# A helical minibinder against a DUF4760 protein

The target is a DUF4760 domain-containing protein from Bacteroidota: MTIFIYHFYKYSYSENSSDWGNFGDYLWQYFSMIFSGINLILFYKINKTLSKQNYVLAEVTIKQTAIKGFNEYFNNKFESSDAFDNIENYYSLKRYLKSFEEMNKPFFELENNYEFKLLINKVNWFIDNFSSKENEDNIELMGLKNNLVTQLNIQIKNDIISEK

The starting binder has 90 residues: SNGSARARRRAWLKWLLKNLKKMYAILKMLIKELKADLKAAKKEAKKSKGKKKKEIEEEIEDIKGALRLAKLLKELAKSVMKVVREALKD

## The site

The binder lays two helices against a largely helical surface. Helix 1 runs from target W20, past the hydrophobic F31, I34 and I38, to K45. Helix 2 returns from target K52 and Y55, past P106 and F107, to F23.

Nothing here is measured in a laboratory: structures and outcomes alike are computed predictions. Each variant is built on and compared with the incumbent, the best design so far.

## The middle of the two helices

After I26A/E61M/A77F, the binder is predicted to bind far more loosely. Binder M61 still lies against target K52 but cannot form the salt bridge that E61 makes. F77 presses on target I34, which alanine only grazes, while A26 gives up a faint contact with target I38. Binder W12 and L13 also lose some packing, so the bulky ring may be displacing helix 1. The starting design stays.

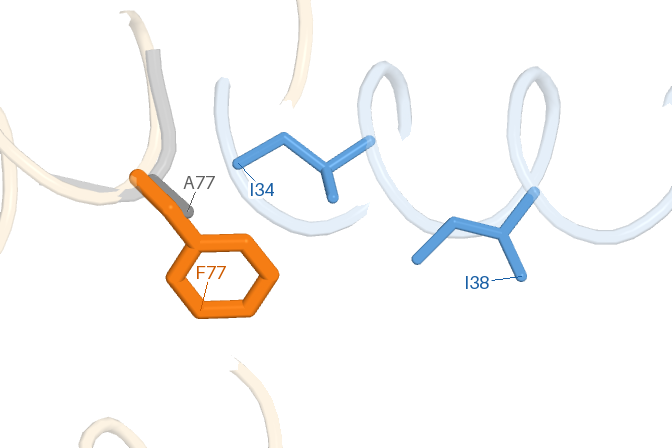
A77F beside target I34 and I38, with the old side chain gray, the new one orange and target residues blue, as in all close-ups. Throughout, dashed lines are the polar contacts of just the one model drawn; the description keeps to bonds found in a majority of the models.

Against the target, the L69F variant is predicted to perform better than the incumbent. Leucine at this helix 2 position packs only on target I41. Phenylalanine keeps that contact and reaches target G37, Y55, A58, E59 and I62. The small glycine and alanine plausibly leave a hollow that the ring fills more completely. This lone change can take the credit, and it is carried forward.

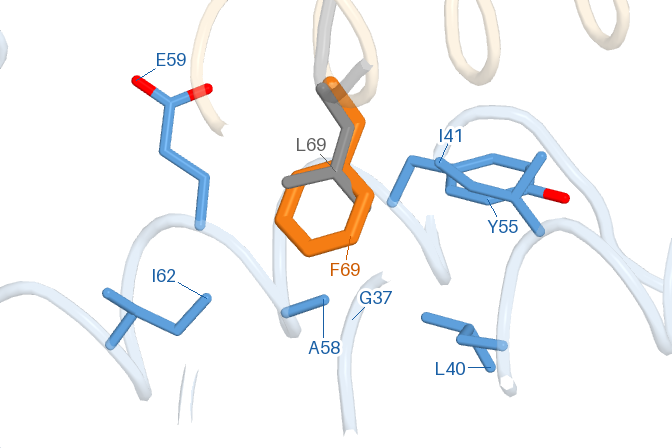
L69F among target G37, L40, I41, Y55, A58, E59 and I62.

## Around target F31 and I38

Following N19Q/M23Q/E75A, the complex shows essentially unchanged binding in the prediction. Binder Q19 rests on target F31 as asparagine does, and A75 still meets target P106. Q23 trades methionine's contact with target F35 for a hydrogen bond to the F31 backbone, while staying against F31, I34 and I38. The exchange may be roughly even, and none of these changes is kept.

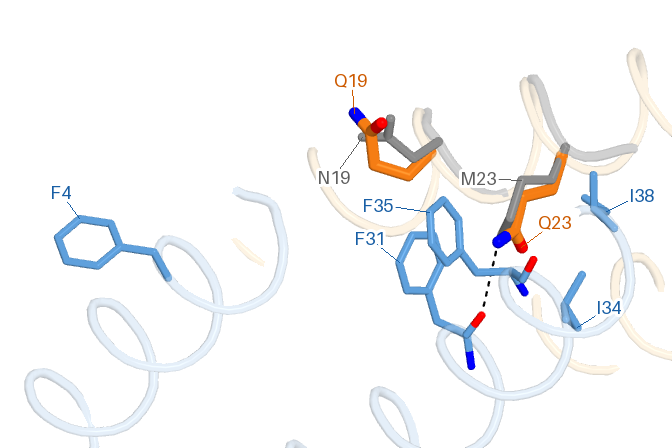
M23Q and N19Q near target F4, F31, I34, F35 and I38.

With M23Q/I26T/D62N in place, the target is predicted to be engaged better than by the incumbent. Binder Q23 again bonds to the target F31 backbone. T26, like isoleucine, only brushes target I38, and N62 keeps aspartate's contact with target S51 and its hydrogen bond to the K52 backbone. Since Q23 makes the same bond in the previous variant without a net gain, the contacts do not settle which change helps. All three are carried forward.

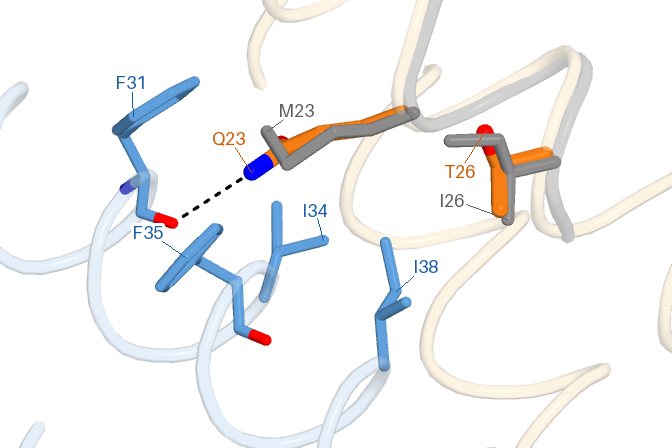
M23Q and I26T beside target F31, I34, F35 and I38.

## Around target P106

Under E33I/L72Y/L73E, the interface is expected to become far weaker. No reliable binding arrangement emerges, so only the old contacts offer clues. Binder E33 forms a salt bridge with target K45, which isoleucine cannot make. L72 lies against target E59, P106 and F107, and L73 against target G37. A larger ring at 72 and a charge at 73 may both fit these surroundings poorly. The incumbent stands.

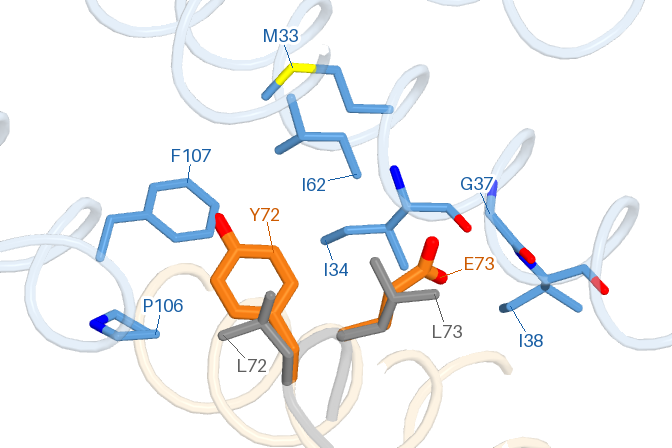
L72Y and L73E, laid onto the earlier design's pose, near target I34, G37, I38, P106 and F107.

After E44K/A45Y/E75A, the binder is predicted to bind more tightly. Binder positions 44 and 45, on helix 1, make no lasting target contact before or after, and A75 touches target P106 just as glutamate does. The contacts leave the gain unexplained, and E75A has already appeared in a neutral variant. This design becomes the incumbent.

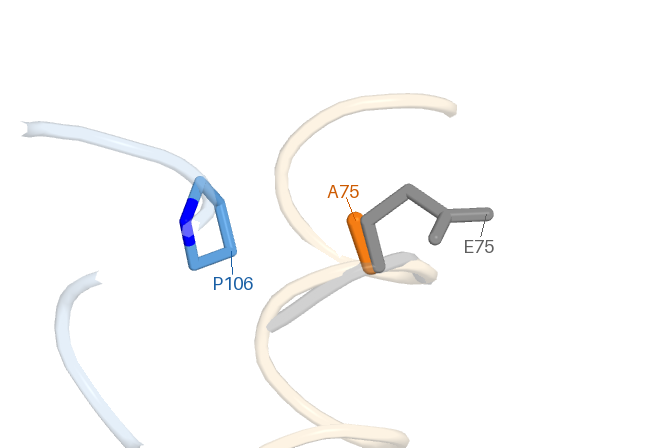
E75A beside target P106.

Against the target, the Q23M/N62D/S79L variant is predicted to perform far worse than the incumbent. Restoring binder M23 removes the hydrogen bond to target F31, while D62 keeps the contacts of N62. Leucine at 79 loses serine's hydrogen bond to the target E102 backbone and its contact with M103, resting on E102 and P106 instead. Binder A75 and V83 lose contacts too, suggesting that the larger side chain props this stretch away from the target. The changes are dropped.

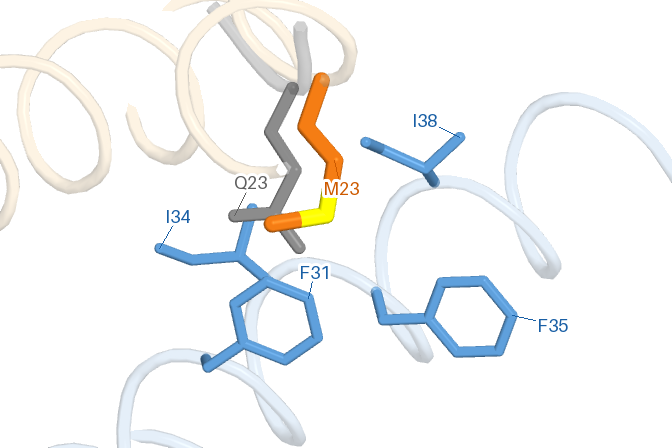
Q23M beside target F31, I34, F35 and I38.

## The pockets along helix 2

Following E61K/L76W/V83H, the complex shows severely impaired binding in the prediction. Binder K61 puts a positive charge where glutamate pairs with target K52. W76 keeps leucine's contacts with target Y30, I34 and F107, exchanges P106 for M33 and I62, and bonds to the M103 backbone. H83 bonds to target S99 but leaves E102, and binder S79 loses its bond to the E102 backbone. The new hydrogen bonds apparently do not repay these losses, and the incumbent remains.

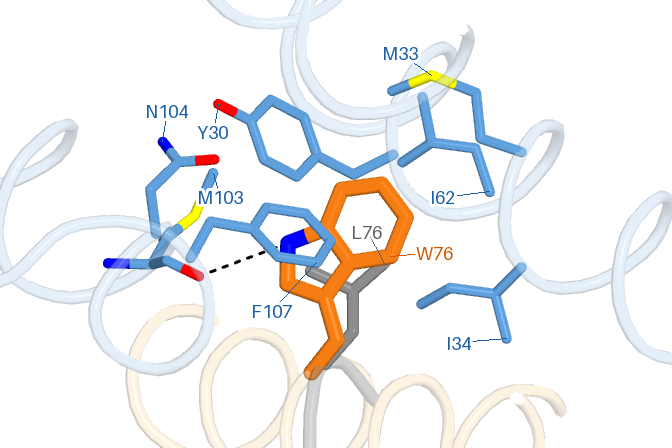
L76W among target Y30, M33, I34, I62, M103, N104 and F107.

With F69N/L72I/K82Y in place, the target is predicted to be engaged far less well. Binder N69 bonds to the target Y55 backbone, but of the ring's broad packing only Y55 remains. I72 retains target F107 while losing E59 and P106. Y82 touches target E102 without lysine's salt bridge, and the bridge from binder E61 to target K52 also disappears. The vacated hollow is a likely contributor, though each change gives something up. Nothing is kept.

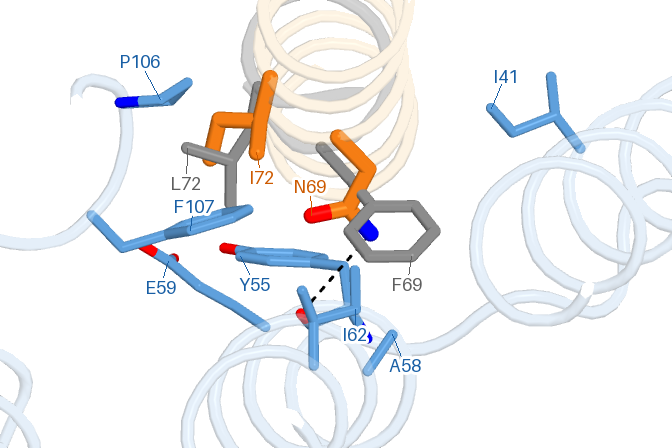
F69N and L72I near target I41, Y55, A58, E59, I62, P106 and F107.

Under L27I/L76Y/A87D, the interface is expected to become neither stronger nor weaker. Binder I27 packs on target I38 as leucine does, and D87 remains at the fringe, skimming target Y26 and L27. Y76 keeps all of leucine's partners and adds target M33, I62, M103 and N104, but binder R9 and L13 lose hold of target W20. The pocket seems to have room for a ring, with any local gain perhaps offset on helix 1. The incumbent is retained.

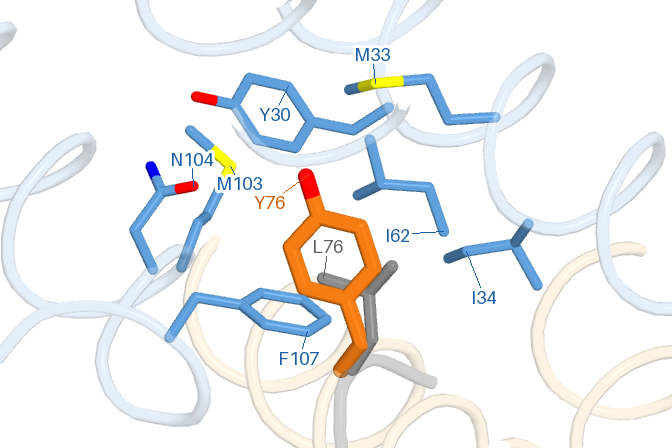
L76Y among target Y30, M33, I34, I62, M103, N104 and F107.

After E59D/F69L/L72E, the binder is expected to bind far more loosely. Binder position 59 makes no stable target contact in either form. L69 falls back to target I41 alone, undoing the earlier packing gain. E72 loses target P106 and F107 and brings its carboxylate close to target E59, so charge repulsion probably compounds the poorer fit. The variant is discarded.

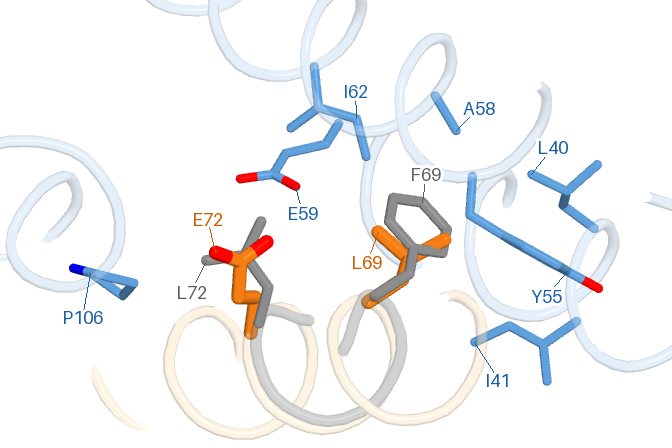
F69L and L72E near target L40, I41, Y55, A58, E59, I62 and P106.

Against the target, the L34R/L73Q/V83F variant is predicted to perform far worse, and its placement is uncertain. In the incumbent, binder L34 lies on target Y44, L73 on G37, and V83 among F23, S99, E102 and M103. Both leucines become polar, which may spoil their packing, and phenylalanine may overfill the valine's niche. The causes cannot be separated, and the incumbent stays.

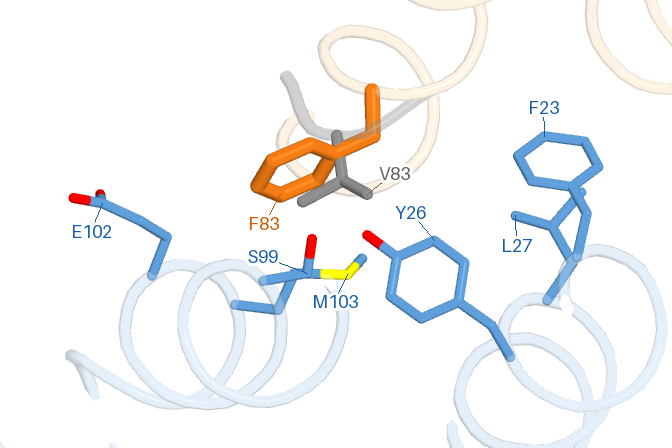
V83F among target F23, Y26, L27, S99, E102 and M103.

Following N19I/F69I/A77H, the complex shows severely impaired binding in the prediction, again without a trustworthy arrangement. Binder N19 normally rests on target F31, and A77 lies just beside target I34. Isoleucine at 69 probably cannot span the hollow as phenylalanine does, and histidine may crowd position 77, as suspected for A77F. These changes are not adopted.

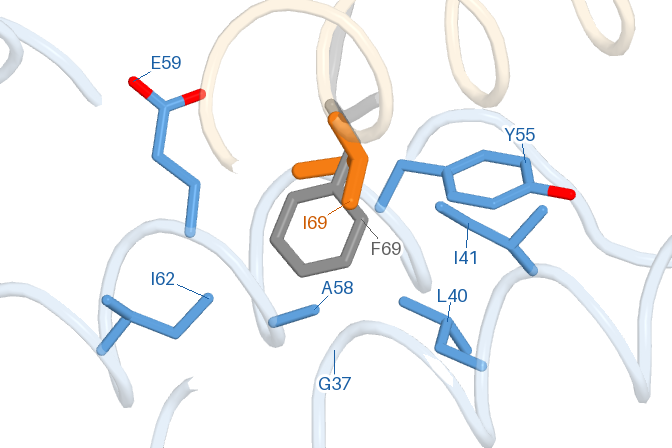
F69I among target G37, L40, I41, Y55, A58, E59 and I62.

## The central patch and the rim

With Q23M/L27G/L73M in place, the target is predicted to be engaged about as well as by the incumbent. Binder M23 gives up the backbone hydrogen bond and target I38 but regains F35. G27 nearly loses touch with target I38, though binder T26 now packs there. M73 keeps target G37 and extends to I62. Repacking may offset the losses, and the Q23 hydrogen bond appears dispensable here. The incumbent is unchanged.

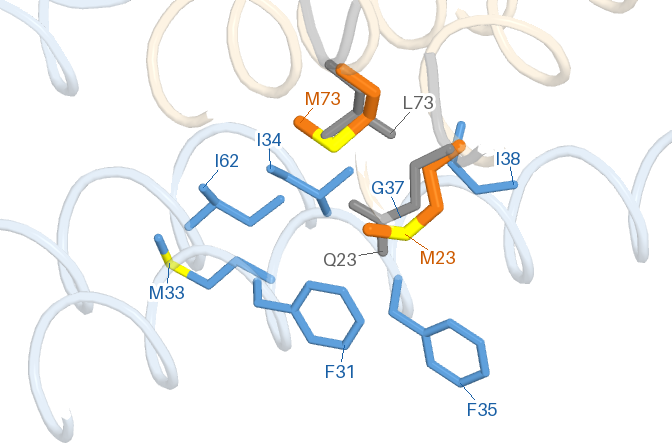
Q23M and L73M near target F31, M33, I34, F35, G37, I38 and I62.

Under A66L/L76K/A87Y, the interface is expected to become weaker. Binder L66 extends from target Y55 to I41, Y44 and L50, but nearby E61 and N62 lose their bonds to target K52. K76 bonds to target N104 and the M103 backbone, yet loses I34 and P106 and brings a charge into a mostly nonpolar pocket. Y87 newly packs on target W20, F23 and R95. These additions seem not to cover the costs, and the variant is set aside.

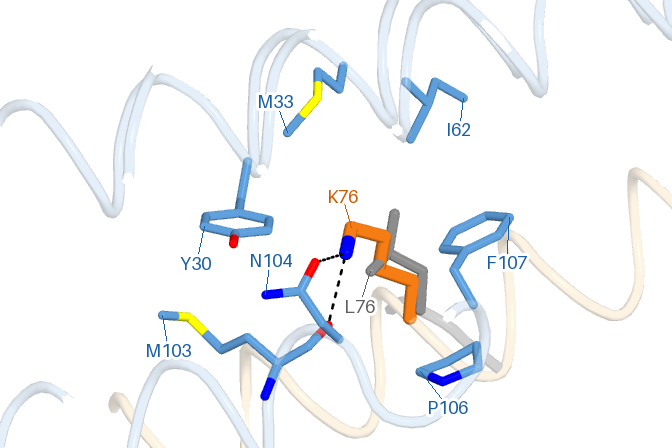
L76K among target Y30, M33, I62, M103, N104, P106 and F107.

After E33L/S79R/V83I, the binder is predicted to bind more loosely. Binder L33 forfeits the salt bridge to target K45, while I83 keeps valine's partners. R79 gains a salt bridge to target E102, but loses serine's backbone hydrogen bond and approaches the positive target K105. As with S79L, a larger residue may suit this spot poorly, although the loss at 33 could also account for the result. The incumbent holds.

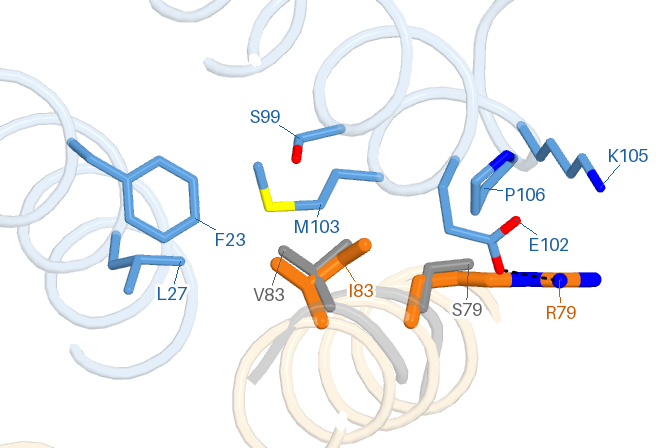
V83I and S79R near target F23, L27, S99, E102, M103, K105 and P106.

## The assembled interface

The best design carries M23Q/I26T/E44K/A45Y/D62N/L69F/E75A. Its interface is modelled with confidence, and it is predicted to bind far better than the starting design.

Its sequence is: SNGSARARRRAWLKWLLKNLKKQYATLKMLIKELKADLKAAKKKYKKSKGKKKKEIEEEIENIKGALRFAKLLKALAKSVMKVVREALKD

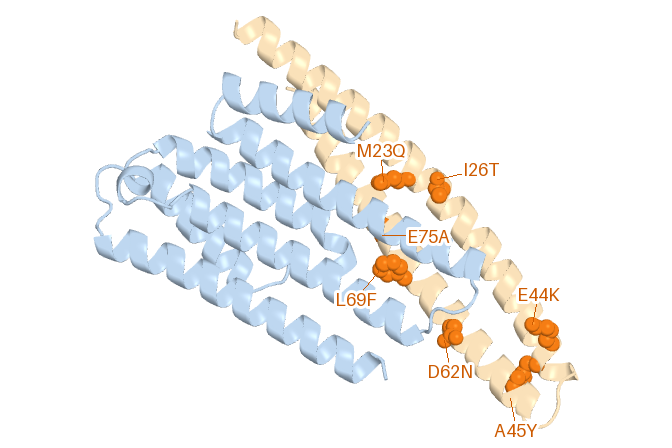
The whole final complex, with the target pale blue, the binder pale orange and side chains that differ from the start as orange spheres.

## What this target wants

The predictions most clearly favor phenylalanine at binder position 69, spanning target G37, I41, Y55, A58 and I62. It is the only change tested alone, so the remaining preferences are less certain.

On helix 2, they favor leucine at 72 against target P106 and F107, leucine or methionine at 73, and leucine or tyrosine at 76. Small residues appear to suit the adjoining positions: alanine at 77, serine at 79 for its bond to the target E102 backbone, and valine at 83.

On helix 1, binder W12, W15 and L16 pack against the target stretch from I5 to F31, and L30 and L34 against I41, L42 and Y44. Of these, only L34 is varied. Position 23 accepts glutamine or methionine.

At the rim, the predictions favor keeping the salt bridges from binder E33, E61 and K82 to target K45, K52 and E102, respectively. They disfavor smaller residues at 69, charge at 72, 73 or 76, polar residues at 73, and added bulk at 77, 79 or 83. Extra contacts alone are no assurance of tighter predicted binding, especially when established ones are lost elsewhere.